# Side-chain changes in a minibinder against an SRPBCC family protein

The target is an SRPBCC family protein from Kocuria.

Target sequence: MLLLVPPWLLLRADLPWWAAAGWPVVGAAACTAVGRWARRAPRHERVVLEDEWTSGLPPAQALDRLAEHFAAERAGVRREHRRVVVTVGSDLRFRLTGAASARGRRALPAELTVTATDTGSGSVLRARCRDDLGWYARMPAWVPRRAAERTAHLVDTARVLTGAASDRVDRS

Starting binder sequence: MEGYTEEELEYIWPSFVPYGDWPPFEEFKELSDEEFIEIFERNFPDEEMVEELREILEERRERRRRRR

The predicted pose of the binder on its target:
């Protein structure tokens, strides 16, 4: 998909008079930056875990409990009306320290999203947790296994914090 | 890079190669922390990422000093 914004349209956006003269340079720099950033995009199949469970807590209370817990653990937390988004770890830190120590392996980046729906007697929680790893030229086999453990741990923590009544452990 | 084993660097180097103009492994393993940061900044001119990189390397250096 091409950029269809010609420079003369930028003048209508009330930009400084010199911005139109510099537009081709900005465009070239932006394309270069996008190209470099796109090479960082993951080319591996992401590890994703989805789960759904019921809770006796009202939706707001369930999500608040999740937000409070993960904020206390210094995770990135965004609390929305019927959703909590939790981000943990750092791709850069994991790349530099993940092979060296258990502490480094705990830096594996992941994102947990939990959505709550009211059932009248509590809530239904839907979780989606995925690794947030960047692109690797060659990903060692232990990395996806660690990502699977990481995503499972985050979802299990969410289930425990919201009082999931049944534990349907997959035994296959 | 200071305090990294060759085995650790064999893990680290491939994670950076697709992100710009990185030296061959033989030169890579002889880089100082500051040389690594300089190459990183040339390829990823993002002040937040570069600052995070500096923090990570400094934390590792501090831990190594304390362990002796």
């Amino acid at each position: 998909m091409l950029l269809l914004v010609p420079p003369w349209l930028l003048l209508r956006a009330d930009l400084p008079w010199w911005a139109a003269a510099g537009w081709p340079v900005v465009g070239a720099a932006a394309c270069t930056a996008v190209g470099r950033w796109a090479r960082r995009a993951p080319r591996h199949e992401r590890v994703v875990l989805e789960d759904e469970w019921t809770s006796g807590l009202p939706p707001a209370q369930a999500l608040d409990r999740l937000a409070e817990h993960f904020a206390a653990e210094r995770a990135g937390v965004r609390r929305e009306h019927r959703r909590v988004v939790v981000t943990v770890g750092s791709d850069l830190r994991f790349r530099l320290t993940g092979a060296a120590s258990a502490r480094g392996r705990r830096a594996l980046p992941a994102e947990l999203t939990v959505t709550a729906t009211d059932t009248g007697s509590g809530s239904v929680l839907r979780a989606r947790c995925r690794d947030d790893l960047g692109w690797y030229a060659r990903m060692p086999a232990w990395v996806p296994r660690r990502a699977a453990e990481r995503t499972a741990h985050l979802v299990d923590t969410a289930r425990v914090l919201t009082g999931a009544a049944s534990d349907r452990v997959d035994r296959s | 890079m200071e305090g990294y084993t060759e085995e650790e660097l064999e893990y680290i180097w491939p994670s950076f190669v697709p992100y710009g103009d990185w030296p061959p492994f033989e030169e890579f393993k002889e880089l100082s922390d500051e040389e690594f940061i300089e190459i990183f900044e040339r390829n990823f001119p993002d002040e937040e990422m570069v600052e995070e990189l500096r923090e990570i390397l400094e934390e590792r250096r501090e831990r190594r000093r304390r362990r002796r």

All structures and changes in binding described here are computed predictions, not measurements.

## Trial 1: E8D

E8D shortens an acidic side chain in binder helix 1 that only grazes target A100. In silico, the change should not appreciably alter affinity for the target. D8 has no stable contact, suggesting that neither acid contributes much here. The starting design remains the template, the best design so far.

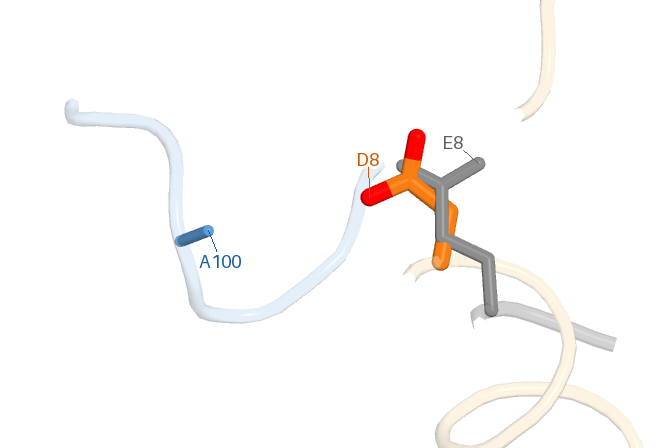
E8D beside target A100, with the old side chain in gray, the new one in orange and the target in blue. In every panel, a dashed line is a polar contact in that particular model; some don't hold up in repeat predictions, and the text doesn't count them.

## Trial 2: E8K + Y11L + P18Q

In the binder, E8 grazes target A100, Y11 in helix 1 lies against target R95, A99, P140 and W142, and loop residue P18 rests on target W135. Together, the changes are predicted to strongly disfavor binding and are discarded. The variant cannot be placed reliably on the target. Loss of the Y11 ring is a plausible cause, but this trial does not isolate it.

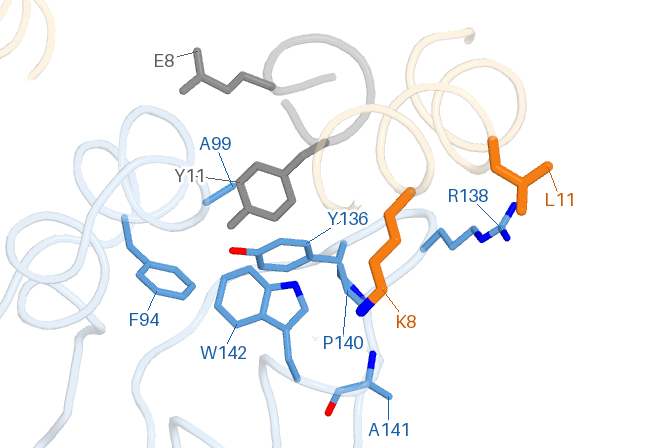
Y11L and E8K, overlaid on the template's pose, near target F94, A99, Y136, P140 and W142.

## Trial 3: F40L + F44N + E59M

Binder F40 in helix 3 touches target L92, loop residue F44 has no stable target contact, and E59 in helix 4 forms a salt bridge with target R93. Once these changes are introduced, modelled binding becomes much weaker, so the template stands. No dependable binding geometry emerges. Removing the aromatic rings may disturb the binder's fold, and methionine cannot form the salt bridge, but these effects are not separable.

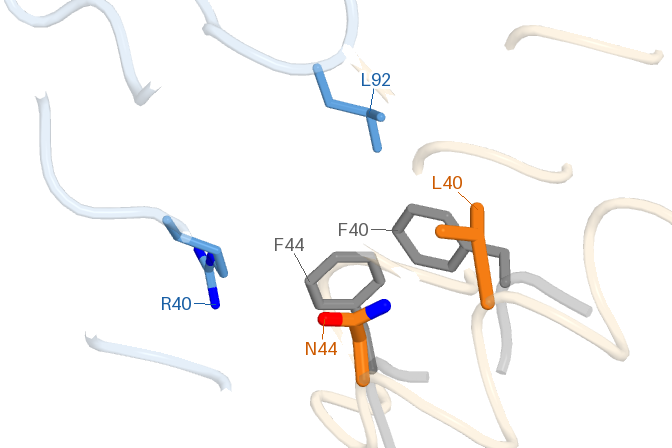
F40L and F44N, overlaid on the template's pose, with target R40 and L92.

## Trial 4: P14D

P14, in binder helix 1, makes only marginal contact with target A137. In silico, aspartate here should leave affinity about the same. D14 forms a salt bridge with target R138, whose benefit may be offset by the cost of stripping water from the charges. The change is not kept.

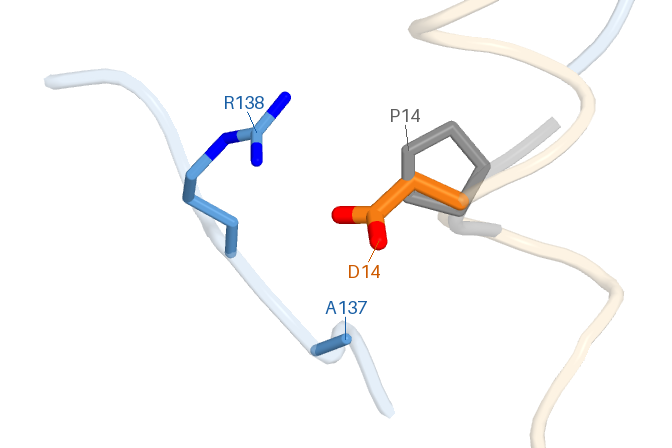
P14D with target A137 and R138, the earlier binder overlaid on the new pose.

## Trial 5: Y19L

Binder loop residue Y19 lies against target R39 and W135 and hydrogen bonds to the W135 backbone. Leucine here has a roughly neutral influence on predicted binding and is not adopted. L19 meets target R95 instead, while binder Y11 and S15 lose their packing against that arginine. The rearranged contacts may be worth about as much as the old ones.

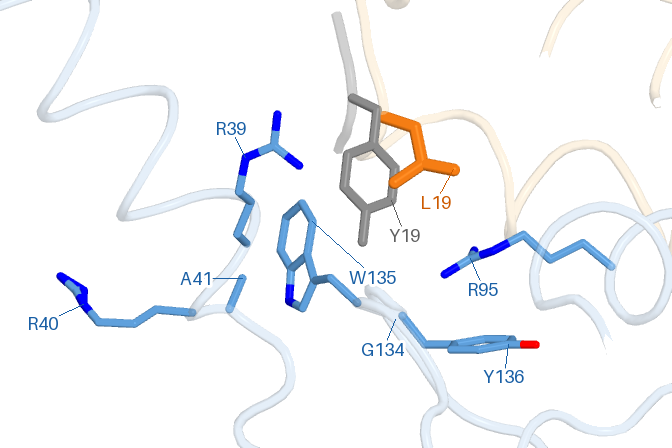
Y19L among target R39, R95, W135 and Y136.

## Trial 6: P14W

P14W places a large aromatic side chain where the binder's proline just reaches target A137. Once it is introduced, the design is expected to bind more tightly. W14 lies against target A137 and R138 and forms a backbone-to-backbone hydrogen bond with A137, while binder P18 gains contact with target Y136.

Replacing proline frees a backbone NH, but aspartate does so too, without benefit. The broad indole surface therefore probably matters, helping to seat the binder against this target loop. P14W enters the template.

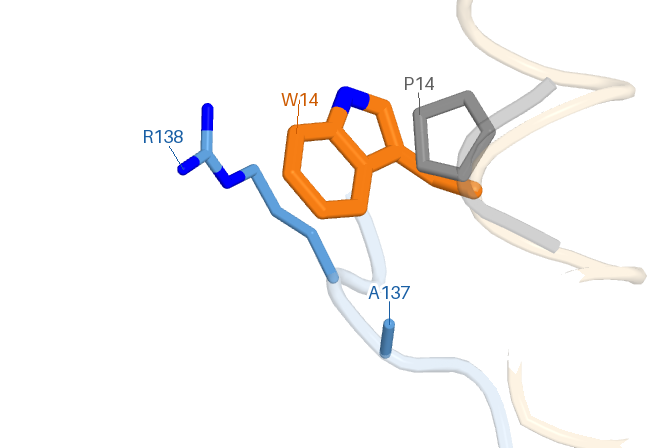
P14W beside target A137 and R138.

## Trial 7: Y11F

Y11F removes the hydroxyl from binder Y11. In the current template, this tyrosine contacts target R95, A99, Y136, P140 and W142, and hydrogen bonds to Y136 and the F94 backbone. In silico, the change should raise affinity for the target.

F11 gives up the hydrogen bonds, keeps the packing and also reaches target V143. This largely nonpolar pocket seems to suit a plain ring, perhaps because the hydrogen bonds do not repay the cost of burying a hydroxyl. Y11F is carried forward with P14W.

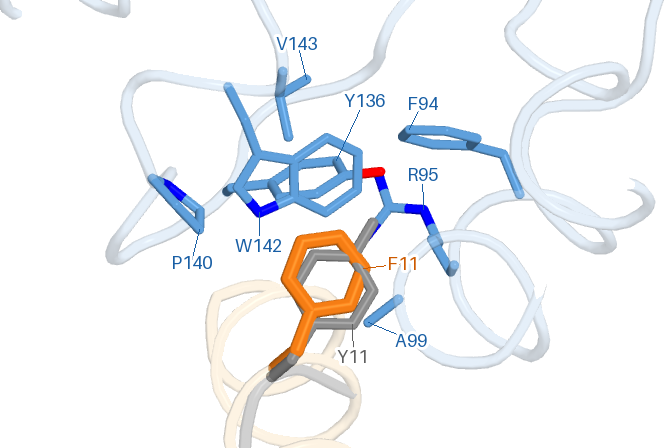
Y11F among target F94, R95, A99, Y136, P140, W142 and V143.

## Trial 8: E8A + L9K + L53A

Binder E8 now touches target A99 and A100, its neighbor L9 has no stable target contact, and L53 in helix 4 rests against target L96. The combination favors binding in the prediction, and all three changes join the template.

A8 keeps the contacts of E8, K9 makes no lasting contact, and A53 only brushes target L92 and L96. The packing of binder Y4 shifts from target L96 to A100. Alanine may suit the small nonpolar patch at A99 and A100 better than a charged residue, but the contacts do not clearly explain the gain, and no single change can be credited.

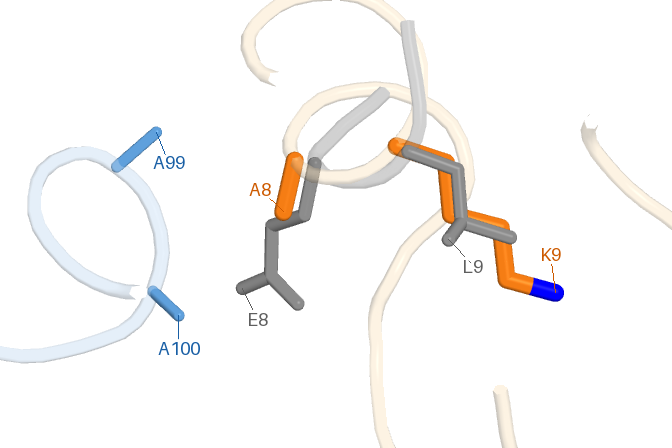
E8A and L9K with target A99 and A100.

## Trial 9: P18W

Binder P18 now sits against target W135, Y136 and A137. Once tryptophan replaces it, predicted binding becomes far weaker, and the change is dropped. The variant has no reliable placement on the target. Proline probably shapes the binder loop and fits a space too tight for an indole.

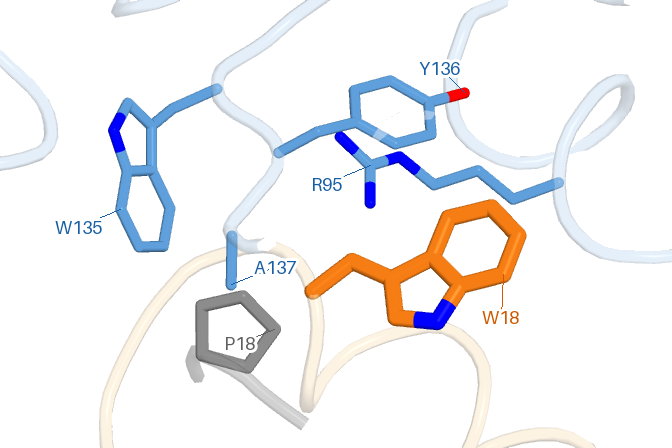
P18W near target R95, W135, Y136 and A137.

## Trial 10: F11M

Binder F11 fills the pocket lined by target F94, R95, A99, Y136, P140, W142 and V143. In silico, methionine here should greatly lower affinity, so F11 stays. M11 retains only A99, P140 and W142 as partners. A slender, flexible chain apparently cannot cover the surface that a flat ring does.

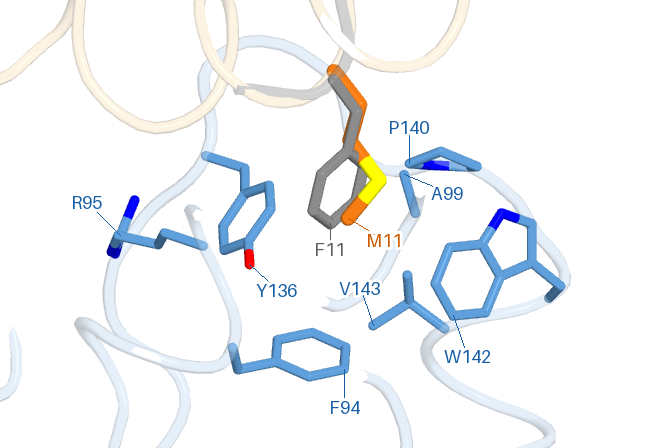
F11M among target F94, R95, A99, Y136, P140, W142 and V143.

## Trial 11: A53Y + I56K + E59K

All three positions lie in binder helix 4. A53 brushes target L92 and L96, I56 nestles against target L92, R93 and L96, and E59 pairs with R93. These changes are computed to disfavor binding strongly and are not retained.

No trustworthy arrangement of the complex results. The lysines would bring positive charge toward the target's arginine and leucines while removing the salt bridge, and tyrosine may crowd the patch. Any of these could contribute.

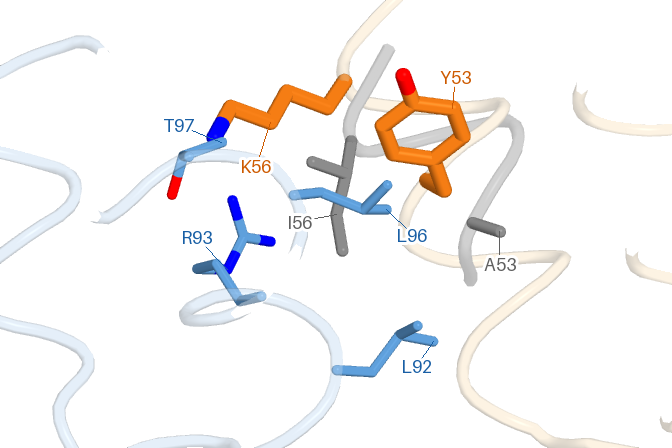
I56K and A53Y, overlaid on the template's pose, with target L92, R93, L96 and T97.

## Trial 12: F16E + P18M + Y19W

Binder F16 in helix 1 contacts target L92, R95 and L96. Binder P18 lies along target W135 to A137, while Y19 touches target A38 and W135 and hydrogen bonds to the latter's backbone. With all three replaced, the design is expected to bind much more weakly, and the template is unchanged.

The bound position is uncertain. A carboxylate facing the target's leucines is likely to be costly, although the loop changes may also be responsible.

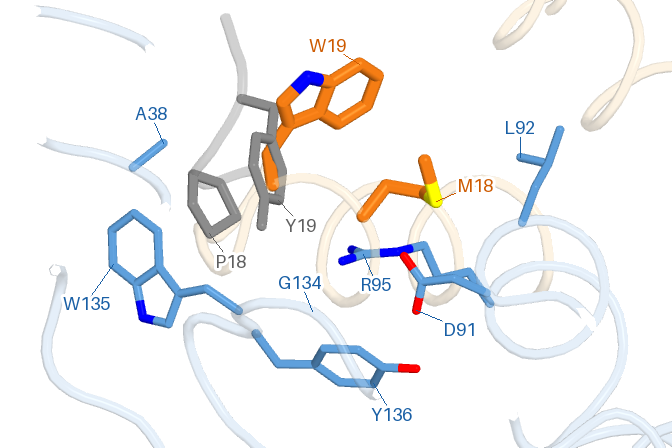
Y19W and P18M, overlaid on the template's pose, near target A38, L92, R95, W135 and Y136.

## Trial 13: R60H

R60, in binder helix 4, makes glancing contact with target A100. In silico, histidine here should make little difference to affinity. H60 touches A100 just as lightly, suggesting a peripheral position. Binder Y19 gains a hydrogen bond to target R95 without evident benefit, and the template keeps R60.

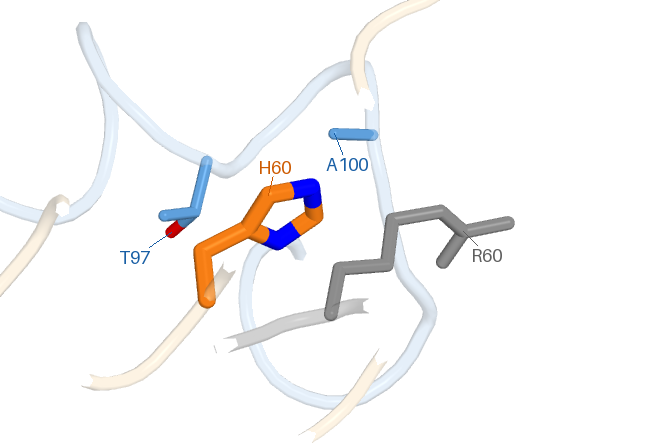
R60H near target T97 and A100.

## Trial 14: S15D + Y19A + E59D

Binder S15 in helix 1 lies against target R95 and Y136, and its backbone hydrogen bonds to R95. Binder Y19 contacts target A38 and W135, and E59 pairs with target R93. This set of changes heavily disfavors modelled binding and is set aside.

The variant's contacts cannot be assigned with confidence. D15 may bury a charge, A19 offers little packing surface, and D59 may be too short for the salt bridge, but their separate effects are unknown.

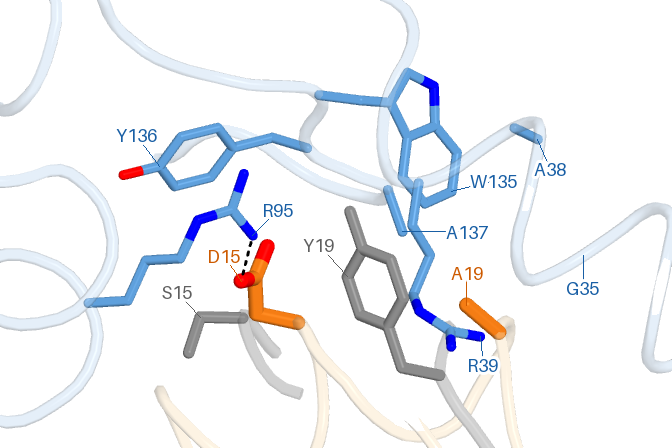
S15D and Y19A near target A38, R39, R95, W135 and Y136.

## Trial 15: S15A

S15A removes the hydroxyl from the binder serine beside target R95 and Y136. Once it is introduced, the design is predicted to bind neither more tightly nor more weakly. A15 preserves the packing and the backbone hydrogen bond, and binder Y19 gains a hydrogen bond to target R95. The serine hydroxyl appears dispensable, though the template retains S15.

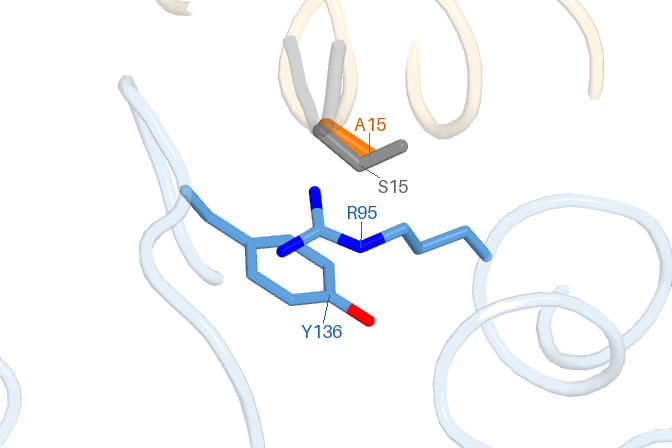
S15A beside target R95 and Y136.

## Trial 16: F11I

F11I substitutes a branched aliphatic chain for the binder ring that spans the target pocket from F94 and R95 to W142 and V143. In silico, it should lower affinity, and it is not kept. I11 touches only target A99 and P140, which suggests an underfilled pocket. New contacts from binder Y4 to target L96 and from binder Y19 to target R95 may partly compensate.

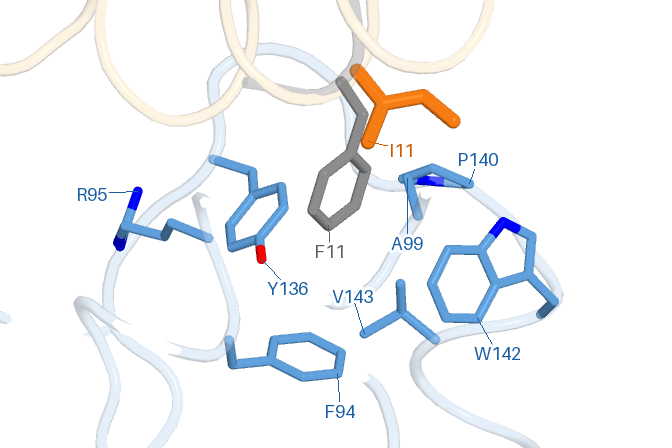
F11I among target F94, R95, A99, Y136, P140, W142 and V143.

## Trial 17: F11L

F11L puts leucine in place of the same binder ring, whose partners include the target aromatics F94, Y136 and W142. The change is predicted to disfavor binding sharply, so F11 remains. L11 reaches only target A99, binder W14 loses its backbone hydrogen bond to target A137, and binder P18 loses contact with target Y136. As with methionine and isoleucine, hydrophobicity alone seems insufficient, and the ring may also hold neighboring contacts in place.

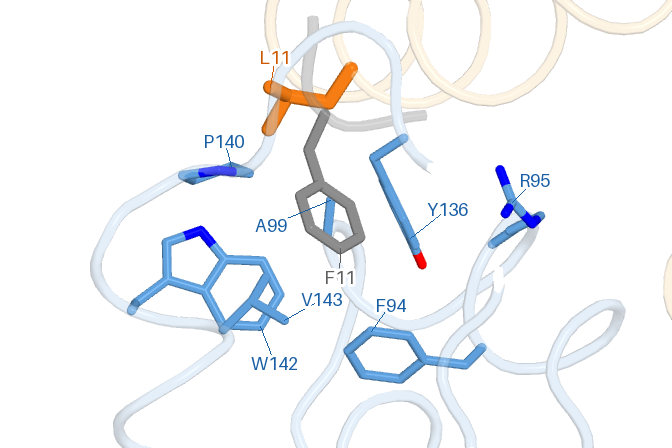
F11L among target F94, R95, A99, Y136, P140, W142 and V143.

## Trial 18: S15W

S15W enlarges the binder residue that touches target R95 and Y136 and hydrogen bonds to R95 through its backbone. Once it is introduced, computed binding becomes far weaker, and the change is discarded.

W15 keeps only the packing against R95. Binder F11 loses target F94, binder F16 loses target L92, and the hydrogen bond between binder W14 and target A137 disappears. Since alanine is tolerated, the likely cause is bulk that pries helix 1 away from the target.

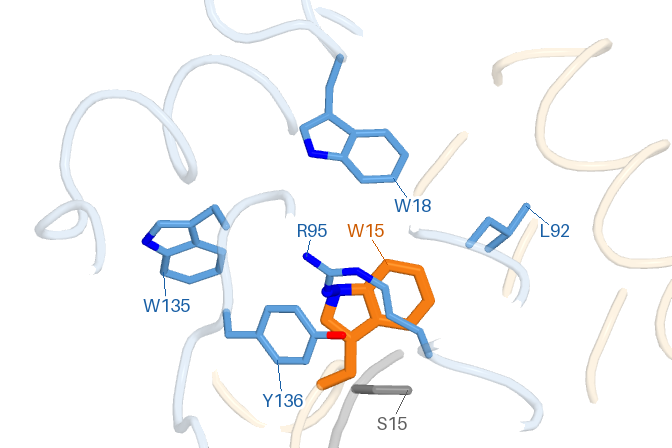
S15W near target W18, L92, R95, W135 and Y136.

## Final design: E8A + L9K + Y11F + P14W + L53A

The best design is the template established in trial 8. It is predicted to bind far better than the starting design, and its interface is modelled with confidence.

Final binder sequence: MEGYTEEAKEFIWWSFVPYGDWPPFEEFKELSDEEFIEIFERNFPDEEMVEEAREILEERRERRRRRR

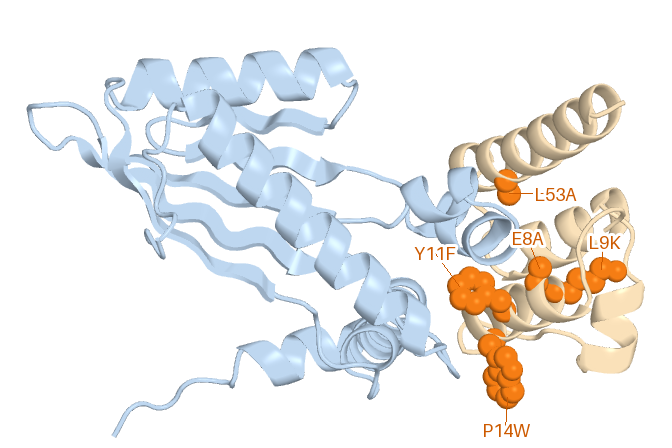
The final complex, with the target in pale blue, the binder in pale orange and the side chains that differ from the start as orange spheres.

The predictions favor an interface built around binder helix 1. Position 11 needs an aromatic ring for the pocket around target A99, Y136, P140 and W142, with phenylalanine preferred to tyrosine. Tryptophan is favored at position 14, against target A137 and R138, where a salt bridge brings no clear gain. Position 15 suits a small residue, serine or alanine. In the following loop, proline is the best supported choice at 18, while 19 accepts tyrosine or leucine.

The modelled binder also covers target L92 and L96 with the nonpolar residues I12, F16, F36, F40 and I56, pairs E59 with target R93, and hydrogen bonds to the target L96 backbone through Y4. None of these positions is tested alone, and A8, K9 and A53 are likewise favored only as a group. The predictions argue against non-aromatic chains at binder position 11, against tryptophan at 15 or 18 and, less certainly, against new charges facing the target's leucine patch or loss of the salt bridge to R93.